Editing a minibinder against ribosomal protein L20

The target is bacterial 50S ribosomal protein L20.

Target sequence: MPRAKSSVVSRKRHKKVLKLAKGYYGAKSKLWIARINAAARNNGINYSKMMNGLKKAGVQVNRKMLADLAVNDTKAFNDLVDVAKGQLN

Starting binder sequence: EELSEEEAEQYFELAKNFLRKAVELARAKEAAGTTFSSKSFGAELFLRLARAALRILSRRKGYSEELREFVREIAPDNPEIARAAEESLAQ

The two are predicted to dock like this:
Amino acid sequence: MPRAKSSVVSRKRHKKVLKLAKGYYGAKSKLWIARINAAARNNGINYSKMMNGLKKAGVQVNRKMLADLAVNDTKAFNDLVDVAKGQLN
Amino acid sequence: EELSEEEAEQYFELAKNFLRKAVELARAKEAAGTTFSSKSFGAELFLRLARAALRILSRRKGYSEELREFVREIAPDNPEIARAAEESLAQ
Repeated sequence: MPRAKSSVVSRKRHKKVLKLAKGYYGAKSKLWIARINAAARNNGINYSKMMNGLKKAGVQVNRKMLADLAVNDTKAFNDLVDVAKGQLN
Repeated sequence: EELSEEEAEQYFELAKNFLRKAVELARAKEAAGTTFSSKSFGAELFLRLARAALRILSRRKGYSEELREFVREIAPDNPEIARAAEESLAQ
């Protein structure tokens, strides 16, 4: 099991390479994006701008997390919109 | 829905990074001469992000012990963070 204690670096590279499976992108991603977009529009921003702003802020969230927040923690979602808006001036 | 081992590791790393950030922000506020406050918006936001990542991860077992050790390491004197993290993993 433990190949090396430095496997944290390897995990980061695997995360970038693996992302979410492409098949997941085709079906589940569309549902997550639609939910995120609806919630973002209630805050005066769209999905694309929200993702770009969060990337610029260095906040590492993905679509599944954002969709979860839009449903289960709207305050956190709204705070993330504010963060993203601050980066898009 | 079912996570791969690699996806589960990614969410666990995300959760740890968010918890680290929350502790960092909470300690910066203490150093400025104020006590930790529930209105510490930066720290609270990152706790909520960690909670979301852990909520997604909760479908996979085997991370509770490692998470407890991690929280003890980064925030030995902050039971609010420890409780929030453990509650997110409890089913």

Every structure and outcome here comes from a model's prediction, and none is a laboratory measurement.

Q: How does the starting binder fare with E9D, L45I and I56R?

A: It ranks about the same, so the parent sequence stays. In a different pose, I45 touches target D79 and V83, whereas L45 touched A76, D79 and L80. R56 trades isoleucine's contacts with target K64 and M65 for a salt bridge to D68 and contact with N72. Position 9 has no steady contact either way. The new interactions may offset those lost.

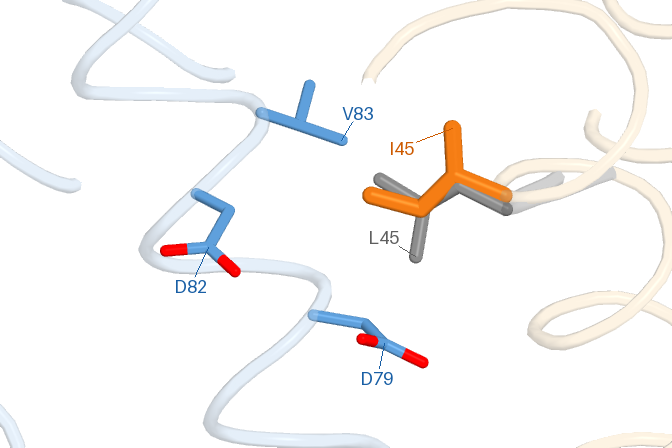
L45I near target D79, D82 and V83, with the old side chain gray, the new one orange and target residues blue. Throughout, dashed lines are the polar contacts of just the one model drawn; the text goes by what most predictions agree on, which may be fewer bonds.

Q: What does A8R do?

A: Predicted affinity is higher, and this design becomes the parent sequence. Neither alanine nor arginine at this first-helix position holds a steady contact with the target. Binder L49 gains a contact with target L69, but any effect of the edit appears indirect.

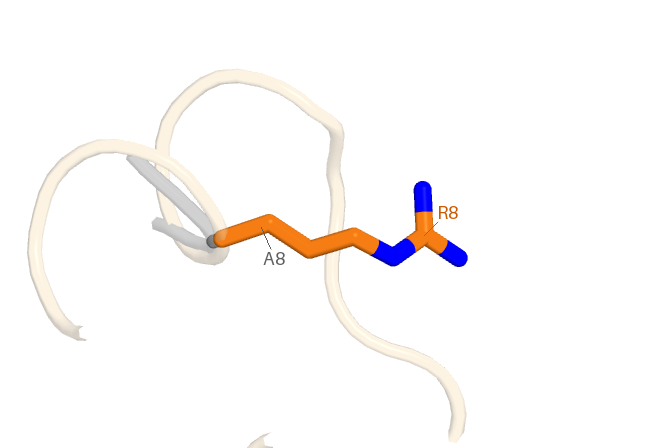
A8R, with no target residue close enough to draw.

Q: What follows from E1Q, L14Y and L49K together?

A: The design ranks far worse and is dropped. In the parent sequence, E1 grazes target K28, L14 touches Q60, and L49, on the second helix, nestles among V61, L69 and L80. The variant cannot be placed reliably. Burying a charged lysine in that hydrophobic patch is a plausible cause, though the edits are not separated.

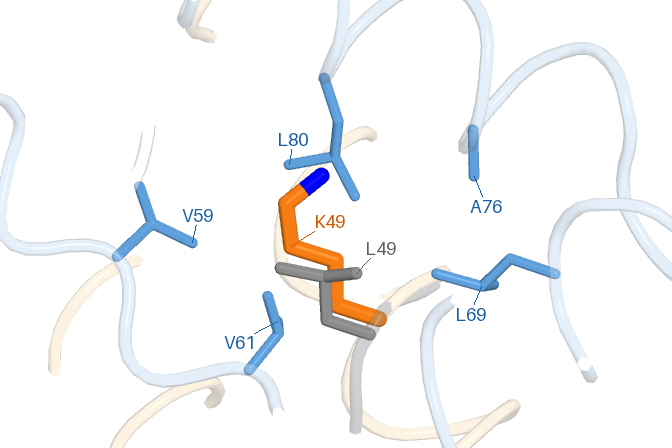
L49K with target V59, V61, L69, A76 and L80.

Q: How does the pair L45Y and R48Y compare?

A: This design is expected to be a much weaker binder, and the parent sequence stands. L45 had rested against target A76, D79 and L80, while R48 formed a salt bridge with D73 and touched A76. No dependable pose emerges. Tyrosine cannot replace arginine's charge, and the rings may crowd this face of the helix.

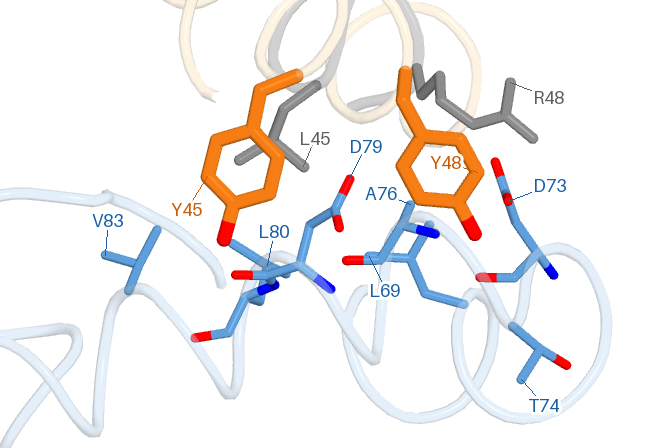
L45Y and R48Y with target D73, A76, D79 and L80.

Q: What happens with N17L?

A: Predicted affinity is lower, so N17 stays. On the first helix, leucine presses against target Q60, which asparagine only brushed, while binder L49 loses target L69. A hydrophobic side chain may gain little beside a polar glutamine, so added contact need not be an advantage.

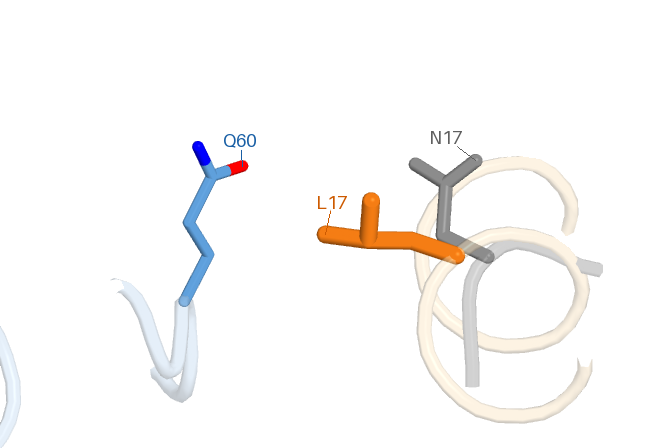
N17L beside target Q60.

Q: And F41Y?

A: The ranking is essentially unchanged, and the parent sequence is kept. In this binder loop, phenylalanine has no steady partner, whereas tyrosine reaches target V83. The extra hydroxyl seems tolerated without offering a benefit.

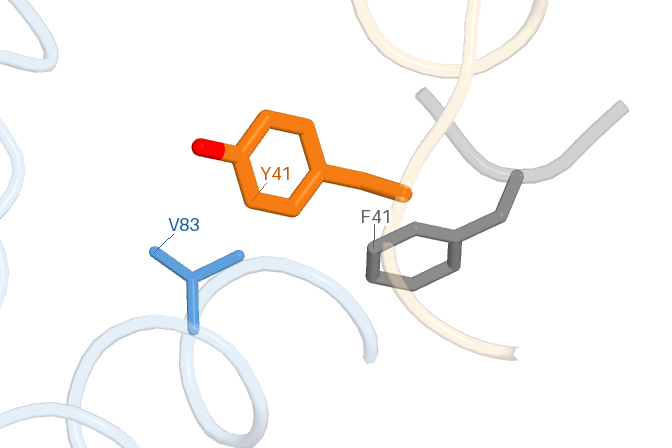
F41Y beside target V83.

Q: Where do F18W, L45Y and R55D leave the binder?

A: Its predicted affinity is far lower, and the edits are discarded. F18 had lain against target Q60, V61 and M65, L45 against A76, D79 and L80, and R55 against N72 with a salt bridge to D68. The variant's position is uncertain. The larger rings may not fit, and aspartate would be expected to repel target D68, but no single edit can be blamed.

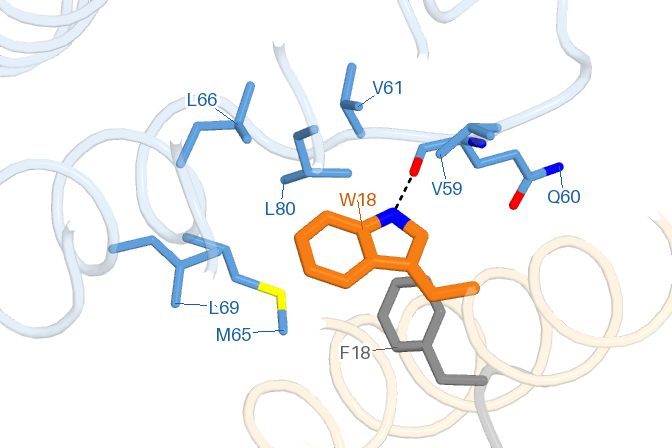
F18W with target Q60, V61, M65 and their neighbors.

Q: What is the effect of E44D, L49G and A52D?

A: A much weaker binder is expected, so nothing carries forward. Previously E44 skimmed target K75, L49 met V61, L69 and L80, and A52 touched L69. The model now finds no convincing arrangement. Glycine removes the hydrophobic side chain and can loosen a helix, while aspartate at 52 would bring negative charge close to target L69 and D68.

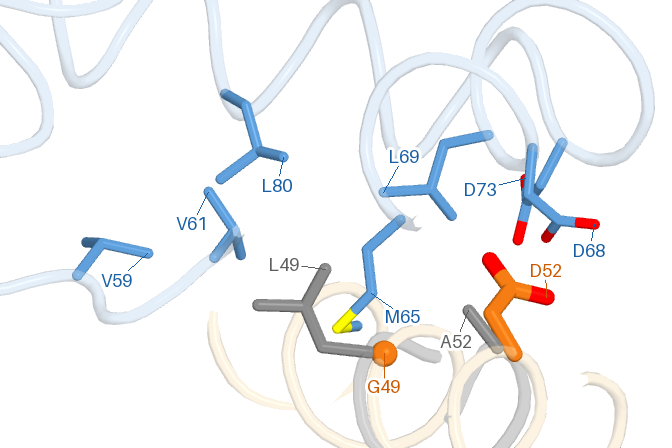
A52D and L49G with target V61, D68, L69 and L80.

Q: How do L14G and A52T fare?

A: Predicted affinity is about level, and the parent sequence remains. Glycine gives up leucine's contact with target Q60. Threonine keeps alanine's contact with target L69 and adds M65 and D68. Elsewhere, binder R51 gains a salt bridge to target D73, and binder A53 loses M65. Position 52 apparently has room for a slightly larger neutral residue, though gains and losses may cancel.

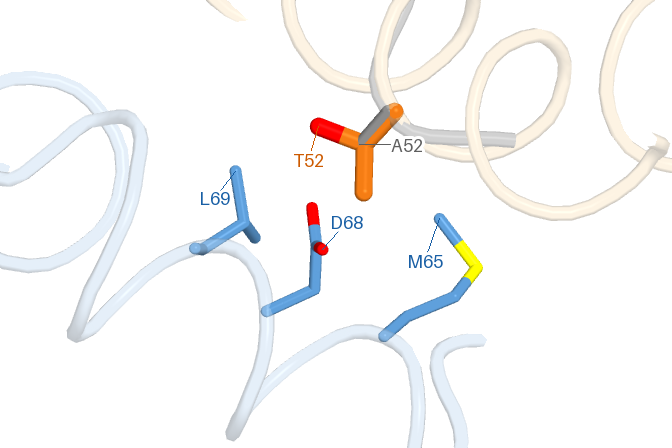
A52T with target M65, D68 and L69.

Q: What comes of A43P with S88T?

A: The design ranks better and becomes the parent sequence. Neither position steadily touches the target before or after. However, binder S40 now meets target D79 and hydrogen-bonds to D82, while binder L49 loses L69. Proline near the start of the second helix might steady the preceding loop, but its effect cannot be separated from that of S88T in the fourth helix.

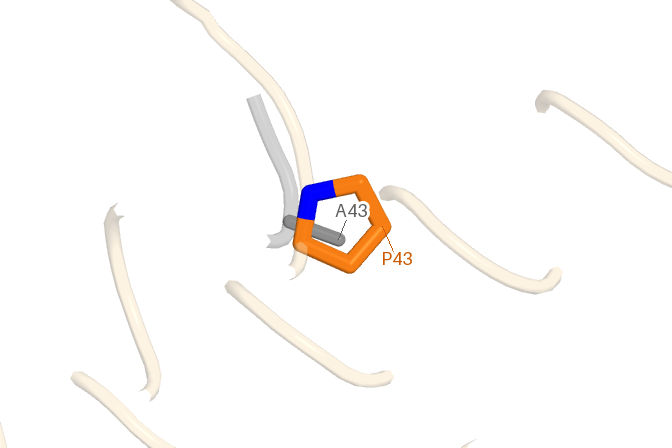
A43P, with no target residue near enough to show.

Q: What do E6W and L45V do?

A: They give a design that ranks far worse, and both are rejected. Position 6 makes no steady contact in either form. V45 retains target D79 and L80 but loses A76. Binder S40 also loses its hydrogen bond to target D82, although binder L14 and L49 pick up M65. Valine, shorter and less suited to helices, may fill this site poorly, but an indirect cost from tryptophan remains possible.

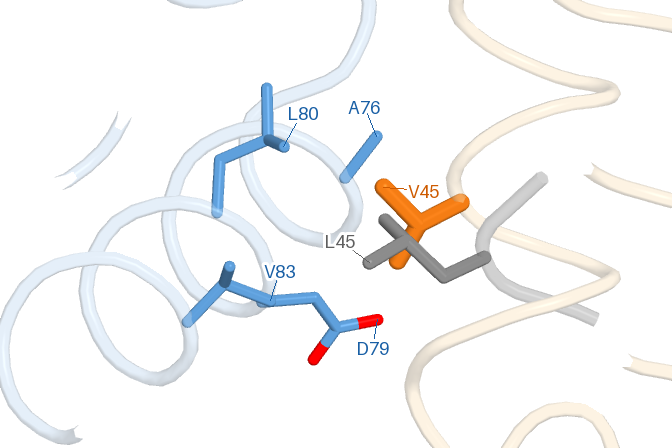
L45V with target A76, D79, L80 and V83.

Q: How does the binder respond to F46Y, L49V and A52S?

A: Predicted affinity falls sharply, leaving the parent sequence in place. F46 had touched target V59, L49 had touched V61 and L80, and A52 had touched L69. The variant has no trustworthy placement. Adding hydroxyls while shortening the leucine probably makes a poorer match for these nonpolar partners.

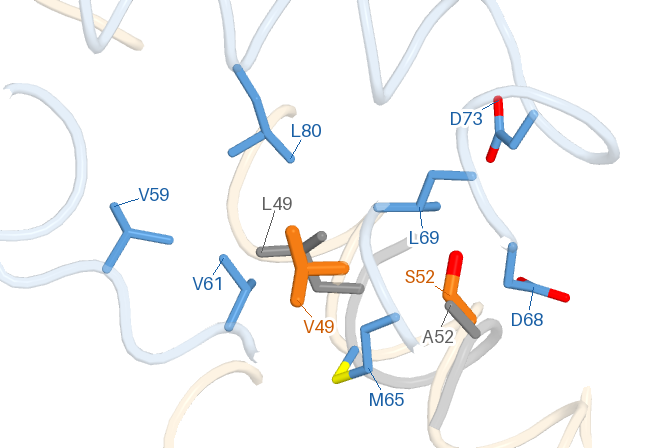
L49V and A52S with target V61, M65, L69 and L80.

Q: What about Y11L with L49V?

A: This design is expected to bind much more weakly and is set aside. L11 keeps target M65 but loses tyrosine's contact and hydrogen bond with N62. V49 keeps target L80 but no longer reaches V61. Binder S40 loses target D79 and D82. New interactions, from binder F41 to target V59, A52 to M65 and R48 to D79, evidently do not compensate. Either edit could be responsible.

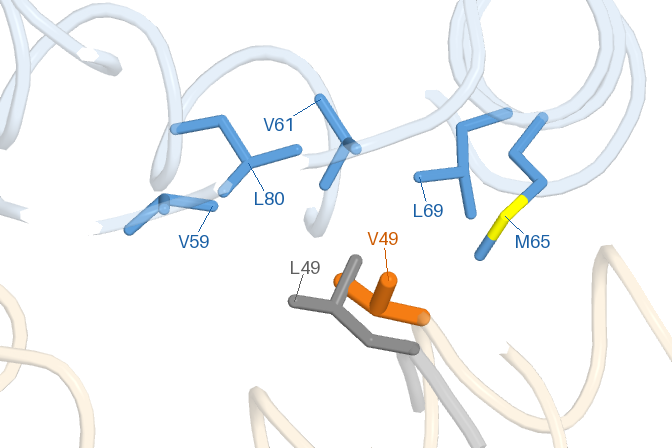
L49V with target V61, L80 and their neighbors.

Q: What results from E44K, L45Y and L49K?

A: The design ranks far below the parent sequence, which is retained. E44 had no steady contact, but L45 and L49 together covered target V61, A76, D79 and L80. The model cannot settle on a binding mode. Replacing both leucines likely disrupts the hydrophobic center, and K44 might also repel target K75.

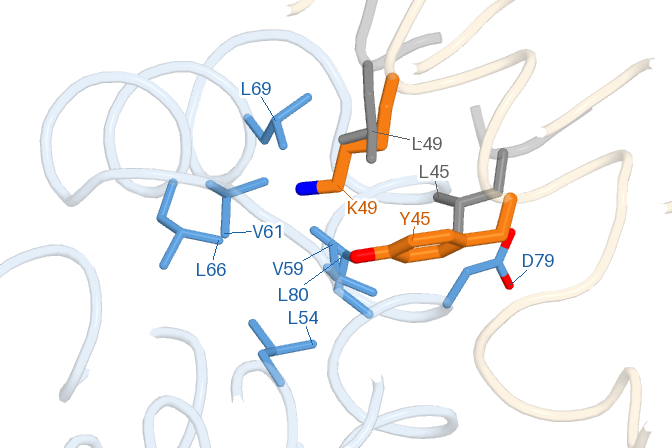
L49K and L45Y with target V61, L69, D79 and L80.

Q: How do K29E, S64V and A82V compare?

A: A stronger binder is expected, and all three edits enter the parent sequence. They lie in the first, third and fourth helices, with no steady target contact before or after. Binder E44 gains a salt bridge to target K75, and binder I56 adds contact with D68. The edits may subtly adjust the fold, but the contacts do not reveal which one helps.

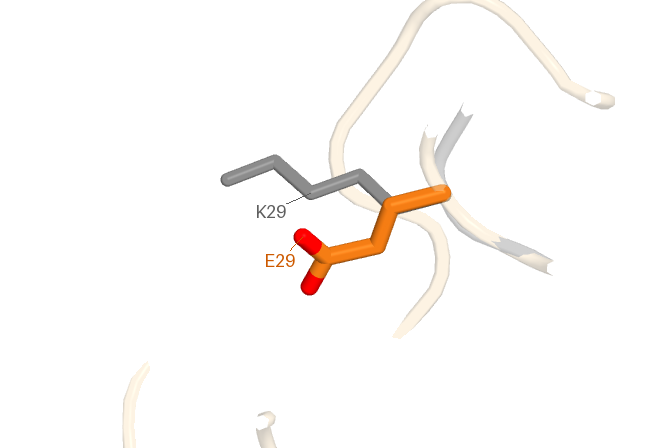
K29E, with no target residue within drawing range.

Q: What happens with E1D, S40D and L45R?

A: Predicted affinity is much lower, so the edits are not kept. Position 1 has no steady contact either way. D40 loses serine's hydrogen bonds to target D79 and D82, plausibly through charge repulsion. R45 forms salt bridges with those aspartates and touches V83, but abandons A76 and L80. As the pose shifts, binder L14 gains target V61 and M65, and binder K21 bonds to the backbone of target A57. Meanwhile, binder Y11 loses its hydrogen bond to target N62, F18 loses Q60, and E44 loses K75. The new charge pairs apparently cannot make up for the losses.

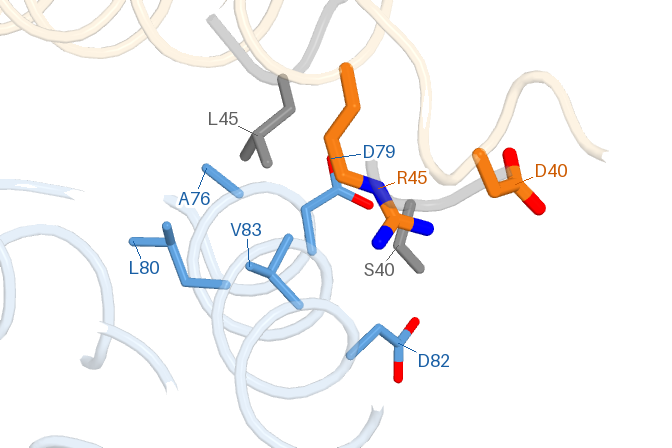
L45R and S40D with target A76, D79, L80, D82 and V83.

The best design carries A8R, K29E, A43P, S64V, A82V and S88T. It ranks far better than the starting binder, and its interface is predicted with confidence.

Final sequence: EELSEEEREQYFELAKNFLRKAVELARAEEAAGTTFSSKSFGPELFLRLARAALRILSRRKGYVEELREFVREIAPDNPEIVRAAEETLAQ

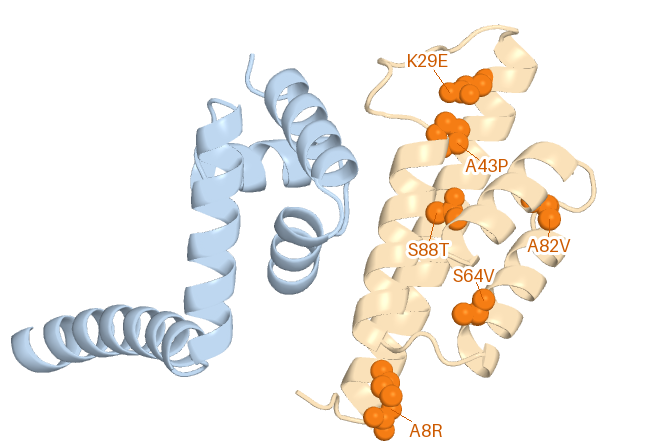
The final complex, with the target pale blue, the binder pale orange and side chains that differ from the start as orange spheres.

The predictions favor a hydrophobic center on the binder: F18 against target V61 and M65, L45 against A76 and L80, and L49 against V61 and L80. Small neutral residues at binder 52 and 53 fit beside target L69 and M65, flanked by I56. Around this center, they favor binder Y11 hydrogen-bonding to target N62, S40 to D79 and D82, and complementary charges: E44 with target K75, R48 and R51 with D73, and R55 with D68.

They argue against replacing L49, putting tyrosine, valine or arginine at binder 45, or placing acids at binder 40, 52 or 55, although all of these come from combined edits. Leucine at binder 17 is disfavored on its own. Every predicted gain comes from positions without steady target contact, so the favored approach is to preserve the binding face and vary the scaffold that supports it.